Designing a minibinder against dTDP-4-dehydrorhamnose 3,5-epimerase

The target is dTDP-4-dehydrorhamnose 3,5-epimerase, an enzyme of rhamnose biosynthesis.

Target sequence: MEFIPTAIPDVVLIVPRVFGDDRGFFLETYRQDVFEAACGPVNFVQDNHSGSRQGTLRGLHYQLRQAQGKLVRAVVGEIFDVAVDIRQGSPTFGRWVGARLSAENKHQLWVPAGFAHGFYVLSAWAEVFYKASNYYFPEWERGIRWDDPAIGIAWPLAEGGTPLLSEKDQRNPSLAEAETYPIGWNSEEEE

The starting design is a minibinder of 63 residues: MTVEEQIKEHLESRKRIYGGEPKLVSLSPLNDDSDEYVFAYIVPVKVNGKDVEIWENKRIKKQ

Folding the sequences together gives this model.
């Protein structure tokens, strides 16, 4: 299992080892020992699974209190997965990293607490699975607009296409307007 | 330094770290009146002999 640091060092691209033969494949999708050695200690408490059709964009999402780290993979199809640093005072505040995650490539993206998360569905259908480091608390759920020019995410949108968004995701504030993690915040304090 | 020179310098530094040739994807102003720009690029990283692509960005200021 390879852990590849990105330009935002806390965000890690993970390439599992895949064993295969003429019957199929096997891989370990999560090992606590090697994950914590590369990414730091994390207590995963909830696993989530979603399905979405081509052109769906979900995000950018985070939980302002009870912050969530997310270990993301695609179990069916392919997505473009994005992490945006929204920690005030961070040297990478407002920057992002993206990766293609697919059932075929088996790659994962570690999106730590302190980051907003989103994805865009590239295949006809995609199913996204992620491990979360905190439970879902709807009163603390927040969003940031997917197309904020100050963030400048290079979504690989279909030619001439507008992404399919929930009503909630259509109404997200810009980064400048959003509630984000204050200077000095860290996930251990959970304030 | 010009925007173009800053982009070139940054992409060369990413190439030195990962070895693969980065590809510029987009360049846009941060806002209408800003002398700051955001550019996005793809970095190919070799993992077990295959290229793995990471999409990154950086802000730069027009000189």

The site on the target includes the N-terminal stretch from Glu2 to Ala7, the strand from Gly94 to Arg100, nearby hydrophobic residues such as Leu13, Val15 and Phe80, and the loop around Ala150. Every structure and binding outcome described here is computed, and none is measured. Each candidate is made from the working design, the best one so far, and compared with it.

Q: Suppose E56W/N57Y were present. Would this design be predicted to become a poorer binder?

A: Yes, a far poorer one, and both mutations are dropped. Binder Glu56, in strand 3, rests against target Ala7 and hydrogen-bonds to its backbone, while Asn57 in the next loop bonds to target Arg95 and Trp96. With two large aromatics here, the binder cannot be placed reliably. Losing those polar links may be the cause, but this candidate does not separate the mutations.

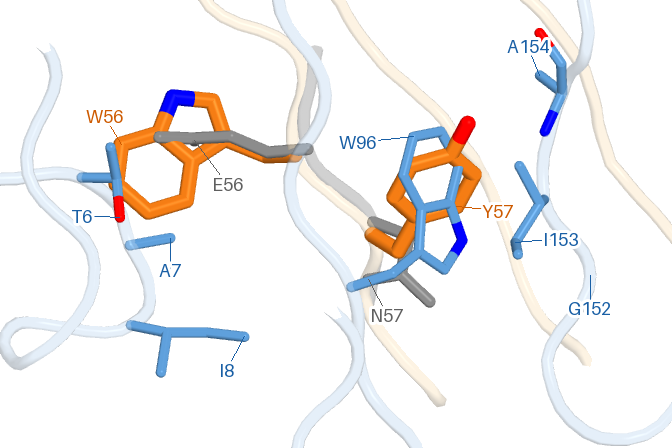
E56W/N57Y is laid onto the earlier design's pose near target Ala7 and Trp96, with old side chains gray, new ones orange and target residues blue. The close-ups each come from a single predicted structure, whose polar contacts are dashed; only those that persist from model to model count as bonds in the text.

Q: Does predicted binding rise after L30I?

A: Yes, it rises, and L30I enters the working design. This binder loop residue lies against target Ala150 as either leucine or isoleucine. Isoleucine branches closer to the backbone and may fit or steady the loop better, though the unchanged contact does not explain the gain.

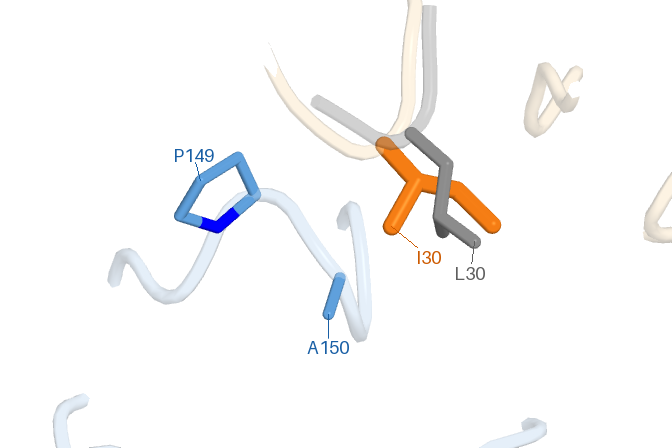
L30I is shown beside target Pro149 and Ala150.

Q: What would you expect N48D to do to the strength of binding, if anything?

A: Probably nothing: the prediction is about the same, so Asn48 stays. This binder loop residue only grazes target Glu2. Aspartate brings a negative charge close to that glutamate, but any repulsion appears to matter little, perhaps because water screens it.

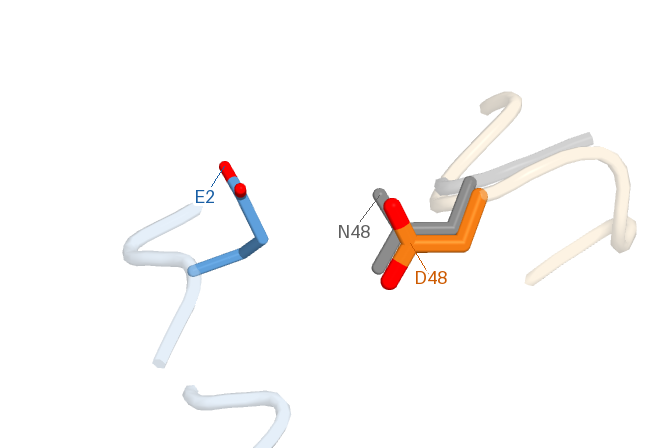
N48D is shown near target Glu2.

Q: Does N57F improve complementarity at the modelled interface?

A: No, predicted binding worsens greatly, and Asn57 is kept. The binder's asparagine touches target Trp96 and hydrogen-bonds to its backbone, while its own backbone bonds to target Arg95. With phenylalanine, no dependable binding arrangement emerges. A bulky ring that cannot reproduce the amide's bond seems unsuitable here, which also fits the earlier candidate containing N57Y.

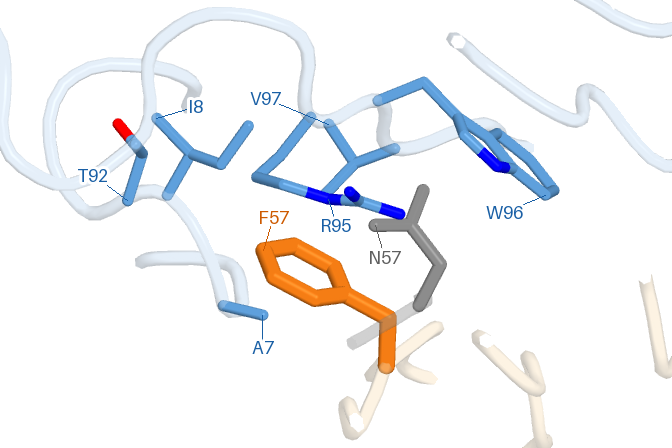
N57F is shown with target Arg95, Trp96 and Val97.

Q: Suppose W55F/E56Q were present. Would the prediction be for a poorer binder?

A: Yes, a poorer one, so neither is adopted. In binder strand 3, Trp55 lies against target Phe80, Trp96, Gly98 and Arg100 and shares a backbone hydrogen bond with Gly98. Phenylalanine keeps all of this except the Arg100 contact, and Gln56 preserves the links to target Ala7. The smaller ring may be responsible, but so may the lost charge.

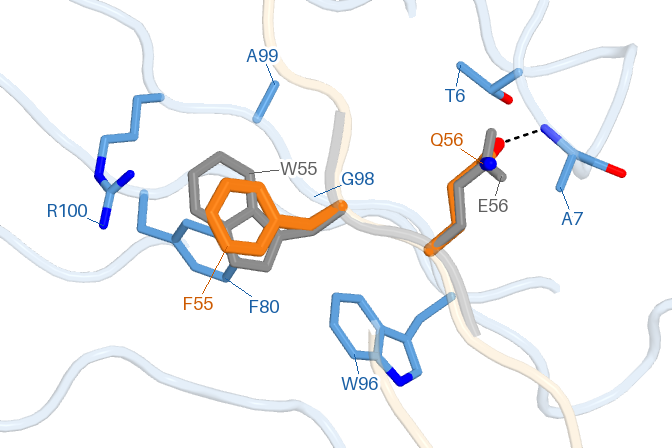
W55F/E56Q is shown with target Ala7, Phe80, Trp96, Gly98 and Arg100.

Q: Does computed binding rise after V38F?

A: No, it falls steeply, and Val38 remains. From binder strand 2, valine merely brushes target Pro149, Ile151 and Gly152. Phenylalanine presses against Gly152, and the effects spread: binder Ile30 loses target Ala150, binder Lys58 nears the similarly charged target Arg95, and binder Val45 gains contact with target Ile4. The ring probably shifts the binder at a cost that outweighs the new packing.

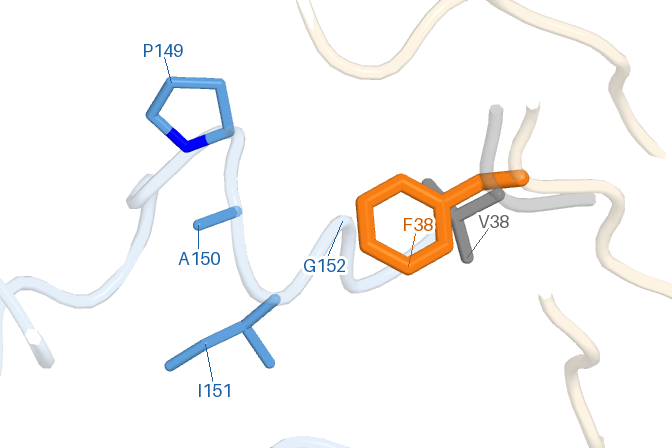
V38F is shown beside the target loop from Pro149 to Gly152.

Q: What is E56L expected to do to binding strength?

A: Probably weaken it a great deal, so it is set aside. Leucine still touches target Ala7, but its side chain cannot hydrogen-bond to the backbone there. Binder Tyr18 also loses its bond to target Pro5, and binder Trp55 loses contact with target Arg100. This suggests that the polar link from Glu56 helps seat other parts of the interface.

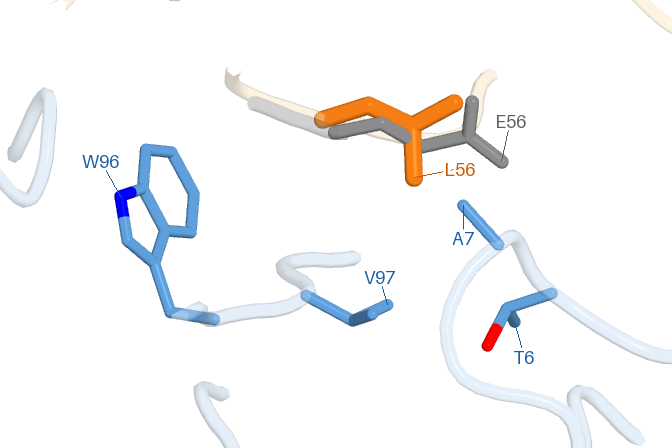
E56L is shown with target Thr6, Ala7, Trp96 and Val97.

Q: Does E53Q improve the modelled fit to the target?

A: No, predicted binding is essentially unchanged, and Glu53 stays. Although it belongs to binder strand 3, glutamate only skims target Leu13, and glutamine makes no lasting contact. Its charge seems to count for little at the interface.

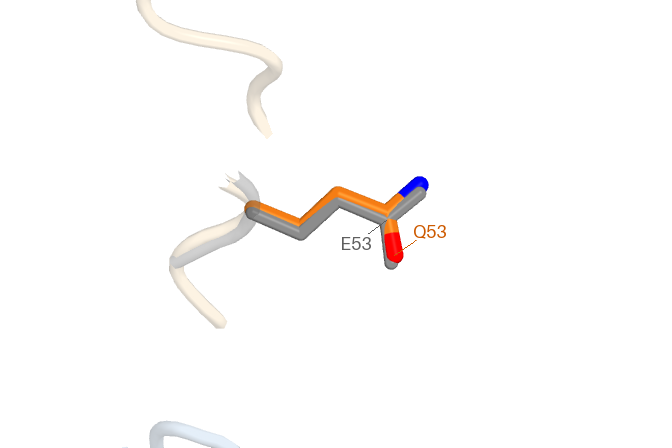
E53Q is shown with no target residue close enough to be drawn.

Q: Suppose the design carried Y18Q/I54T. Would it be expected to bind more poorly?

A: Yes, far more poorly, and the pair is discarded. Tyr18, in binder helix 1, hydrogen-bonds to the backbone of target Pro5, whereas the shorter glutamine finds no stable partner. Ile54, in binder strand 3, contacts target Thr6 and Leu13, but the smaller, more polar threonine keeps only Leu13. Either loss could matter, and their shares are unknown.

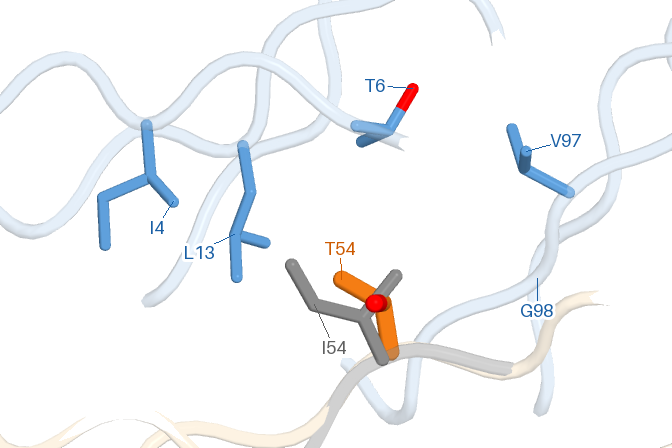
I54T is shown with target Ile4, Thr6 and Leu13.

Q: Is binding predicted to rise after P29A/E56N?

A: No, it falls sharply, and the working design stands. Pro29, in binder strand 1, has only a glancing contact with target Pro149, while binder Glu56 bonds to target Ala7. The candidate has no trustworthy placement on the target. Asparagine may be too short to make glutamate's bond, or removing proline may loosen the binder's backbone.

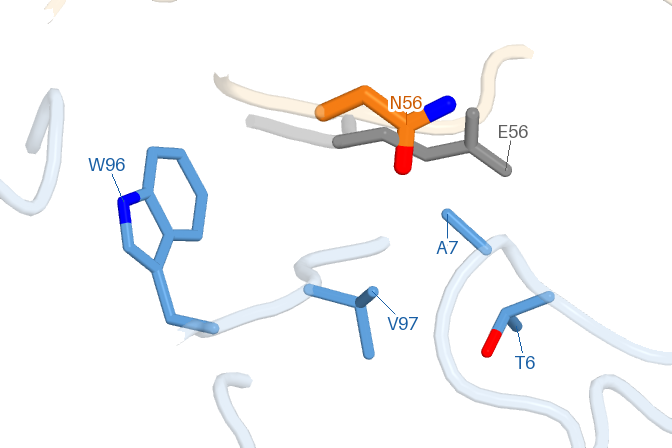
E56N is shown near target Thr6, Ala7 and Trp96.

Q: What effect on binding would you expect from I30V/A40L, if any?

A: Probably a severe weakening, so neither is carried forward. Binder Ile30 meets target Ala150, and Ala40 in binder strand 2 sits against target Trp96. After the mutations, the binder's position becomes uncertain. Leucine may crowd the tryptophan where a methyl group fits, and valine may fall short of Ala150, but neither is tested alone.

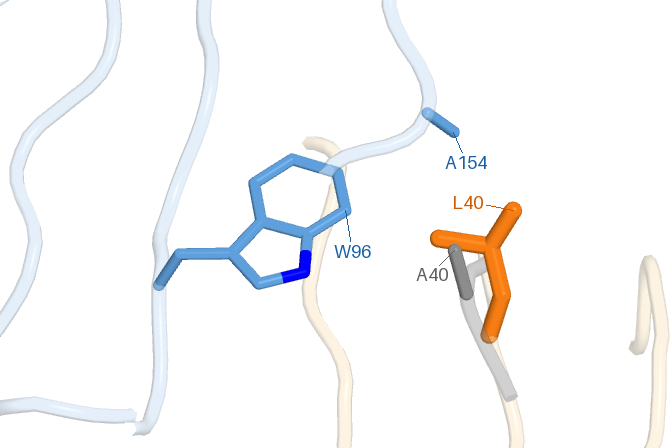
A40L is shown with target Trp96 and Ala154.

Q: Does V47W make the modelled interface more complementary?

A: No, predicted binding worsens, and Val47 is retained. This valine in binder strand 2 nestles among target Glu2, Ile4 and Val15. Tryptophan keeps Glu2 and Ile4 but trades Val15 for Pro5, while binder Asn48 gains a hydrogen bond to Glu2. The new contacts apparently do not make up for the compact hydrophobic fit against Val15.

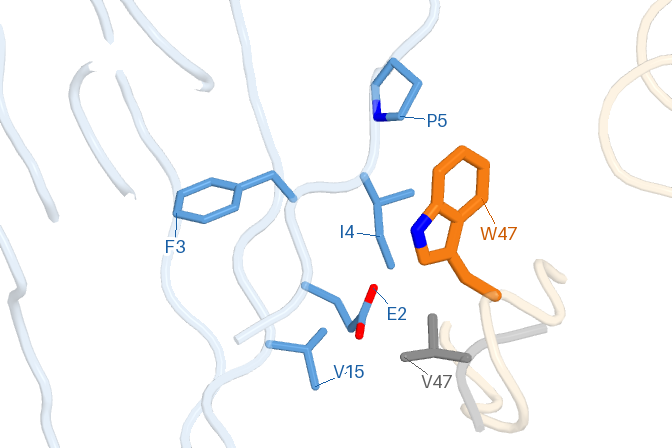
V47W is shown with target Glu2, Ile4, Pro5 and Val15.

Q: Suppose I54Y were present. Would the computed result be a poorer binder?

A: Yes, a poorer one, so Ile54 stays. Both side chains reach from binder strand 3 to target Thr6 and Leu13, so the contacts do not explain the decline. A flat ring with a polar tip may suit this spot less well than a branched aliphatic group.

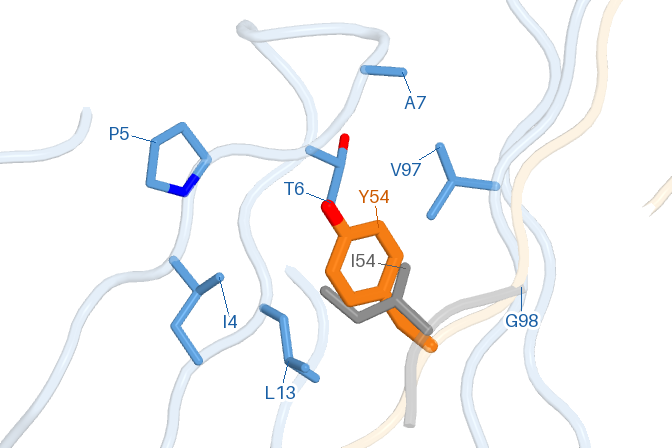
I54Y is shown with target Thr6, Leu13 and Val97.

Q: Does predicted binding go up after F39V/R59Y?

A: Yes, it rises, and both mutations join L30I in the working design. Arg59, in binder strand 4, hydrogen-bonds to the backbone of target Ala150. Tyrosine keeps that bond, adds one to the backbone of target Gly94, and lies against target Arg95. It also removes a positive charge near that arginine. These changes plausibly explain the gain. Position 39 in binder strand 2 has no persistent target contact before or after, but it could contribute through the fold, so the credit belongs to the pair.

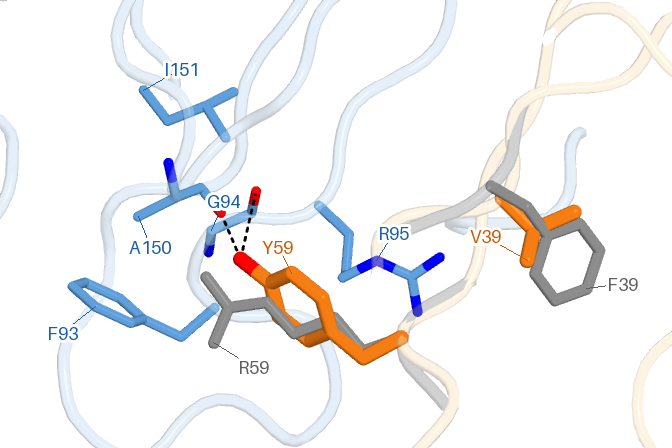
F39V/R59Y is shown with target Gly94, Arg95 and Ala150.

Q: What would you expect E56L to do to binding in this updated working design?

A: Probably weaken it greatly again, and Glu56 is kept. The binder's glutamate still touches target Ala7 and bonds to its backbone, and this time the leucine version cannot be positioned with any certainty. F39V/R59Y does not appear to make that bond dispensable.

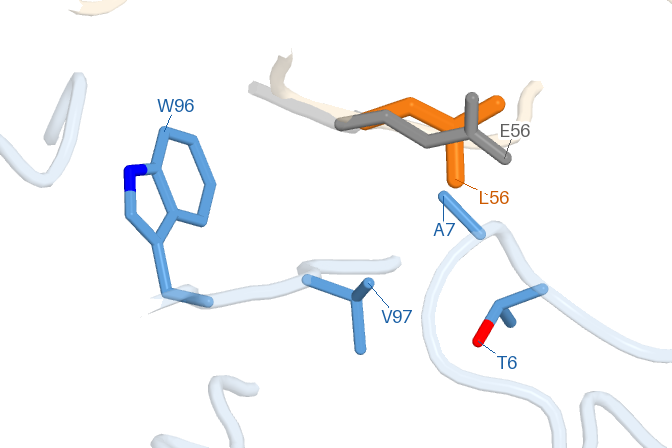
E56L is shown beside target Thr6, Ala7, Trp96 and Val97.

Q: With F39V/R59Y in place, does W55F/E56Q improve modelled complementarity?

A: No, predicted binding worsens, and the pair is left out. As before, binder Phe55 misses target Arg100 while keeping tryptophan's other contacts, and binder Gln56 holds on to target Ala7. Binder Asn57 gains packing against target Arg95, evidently too little to compensate. Ring size and charge both remain possible causes.

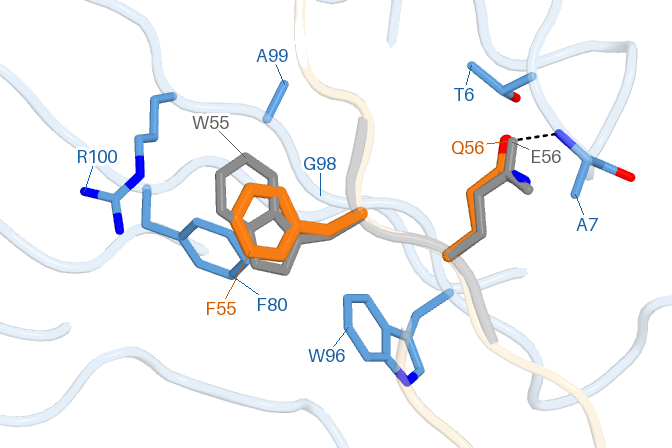
W55F/E56Q is shown near target Ala7, Phe80, Trp96 and Arg100.

The best design overall carries L30I/F39V/R59Y. It is predicted to bind far better than the starting design, and its interface is modelled with confidence.

Final sequence: MTVEEQIKEHLESRKRIYGGEPKLVSLSPINDDSDEYVVAYIVPVKVNGKDVEIWENKYIKKQ

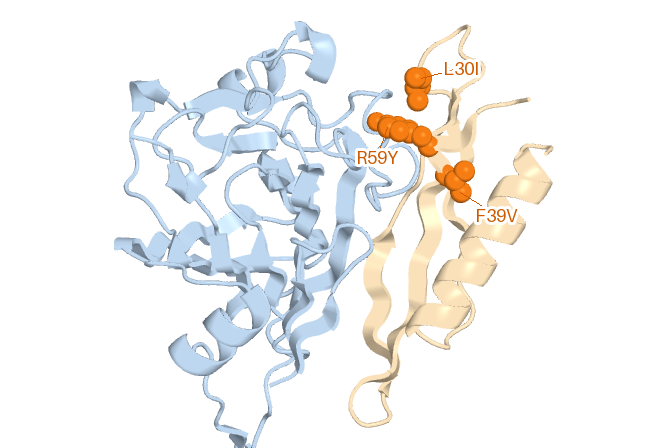
The whole final complex is shown with the target pale blue, the binder pale orange and the side chains that differ from the start as orange spheres.

For this target, the predictions favor an interface built around binder strand 3 and the loop after it. They prefer a branched hydrophobic Ile54 against target Thr6 and Leu13, and polar Glu56 and Asn57 bonding to the target backbone at Ala7 and Trp96. Between them, the broad ring of binder Trp55 spans target Phe80, Trp96, Gly98 and Arg100, although its contribution is never isolated.

Around that core, the predictions favor compact hydrophobic binder residues: Ile30, Val38, Val47 and probably Ala40. Binder tyrosines at 18 and 59 supply further hydrogen bonds to the target backbone, with support only from paired mutations. The charge changes tried at binder positions 48 and 53 make little predicted difference. The changes to avoid are aromatic bulk at binder positions 38, 47, 54 and 57, and a side chain at 56 that cannot bond to the target backbone.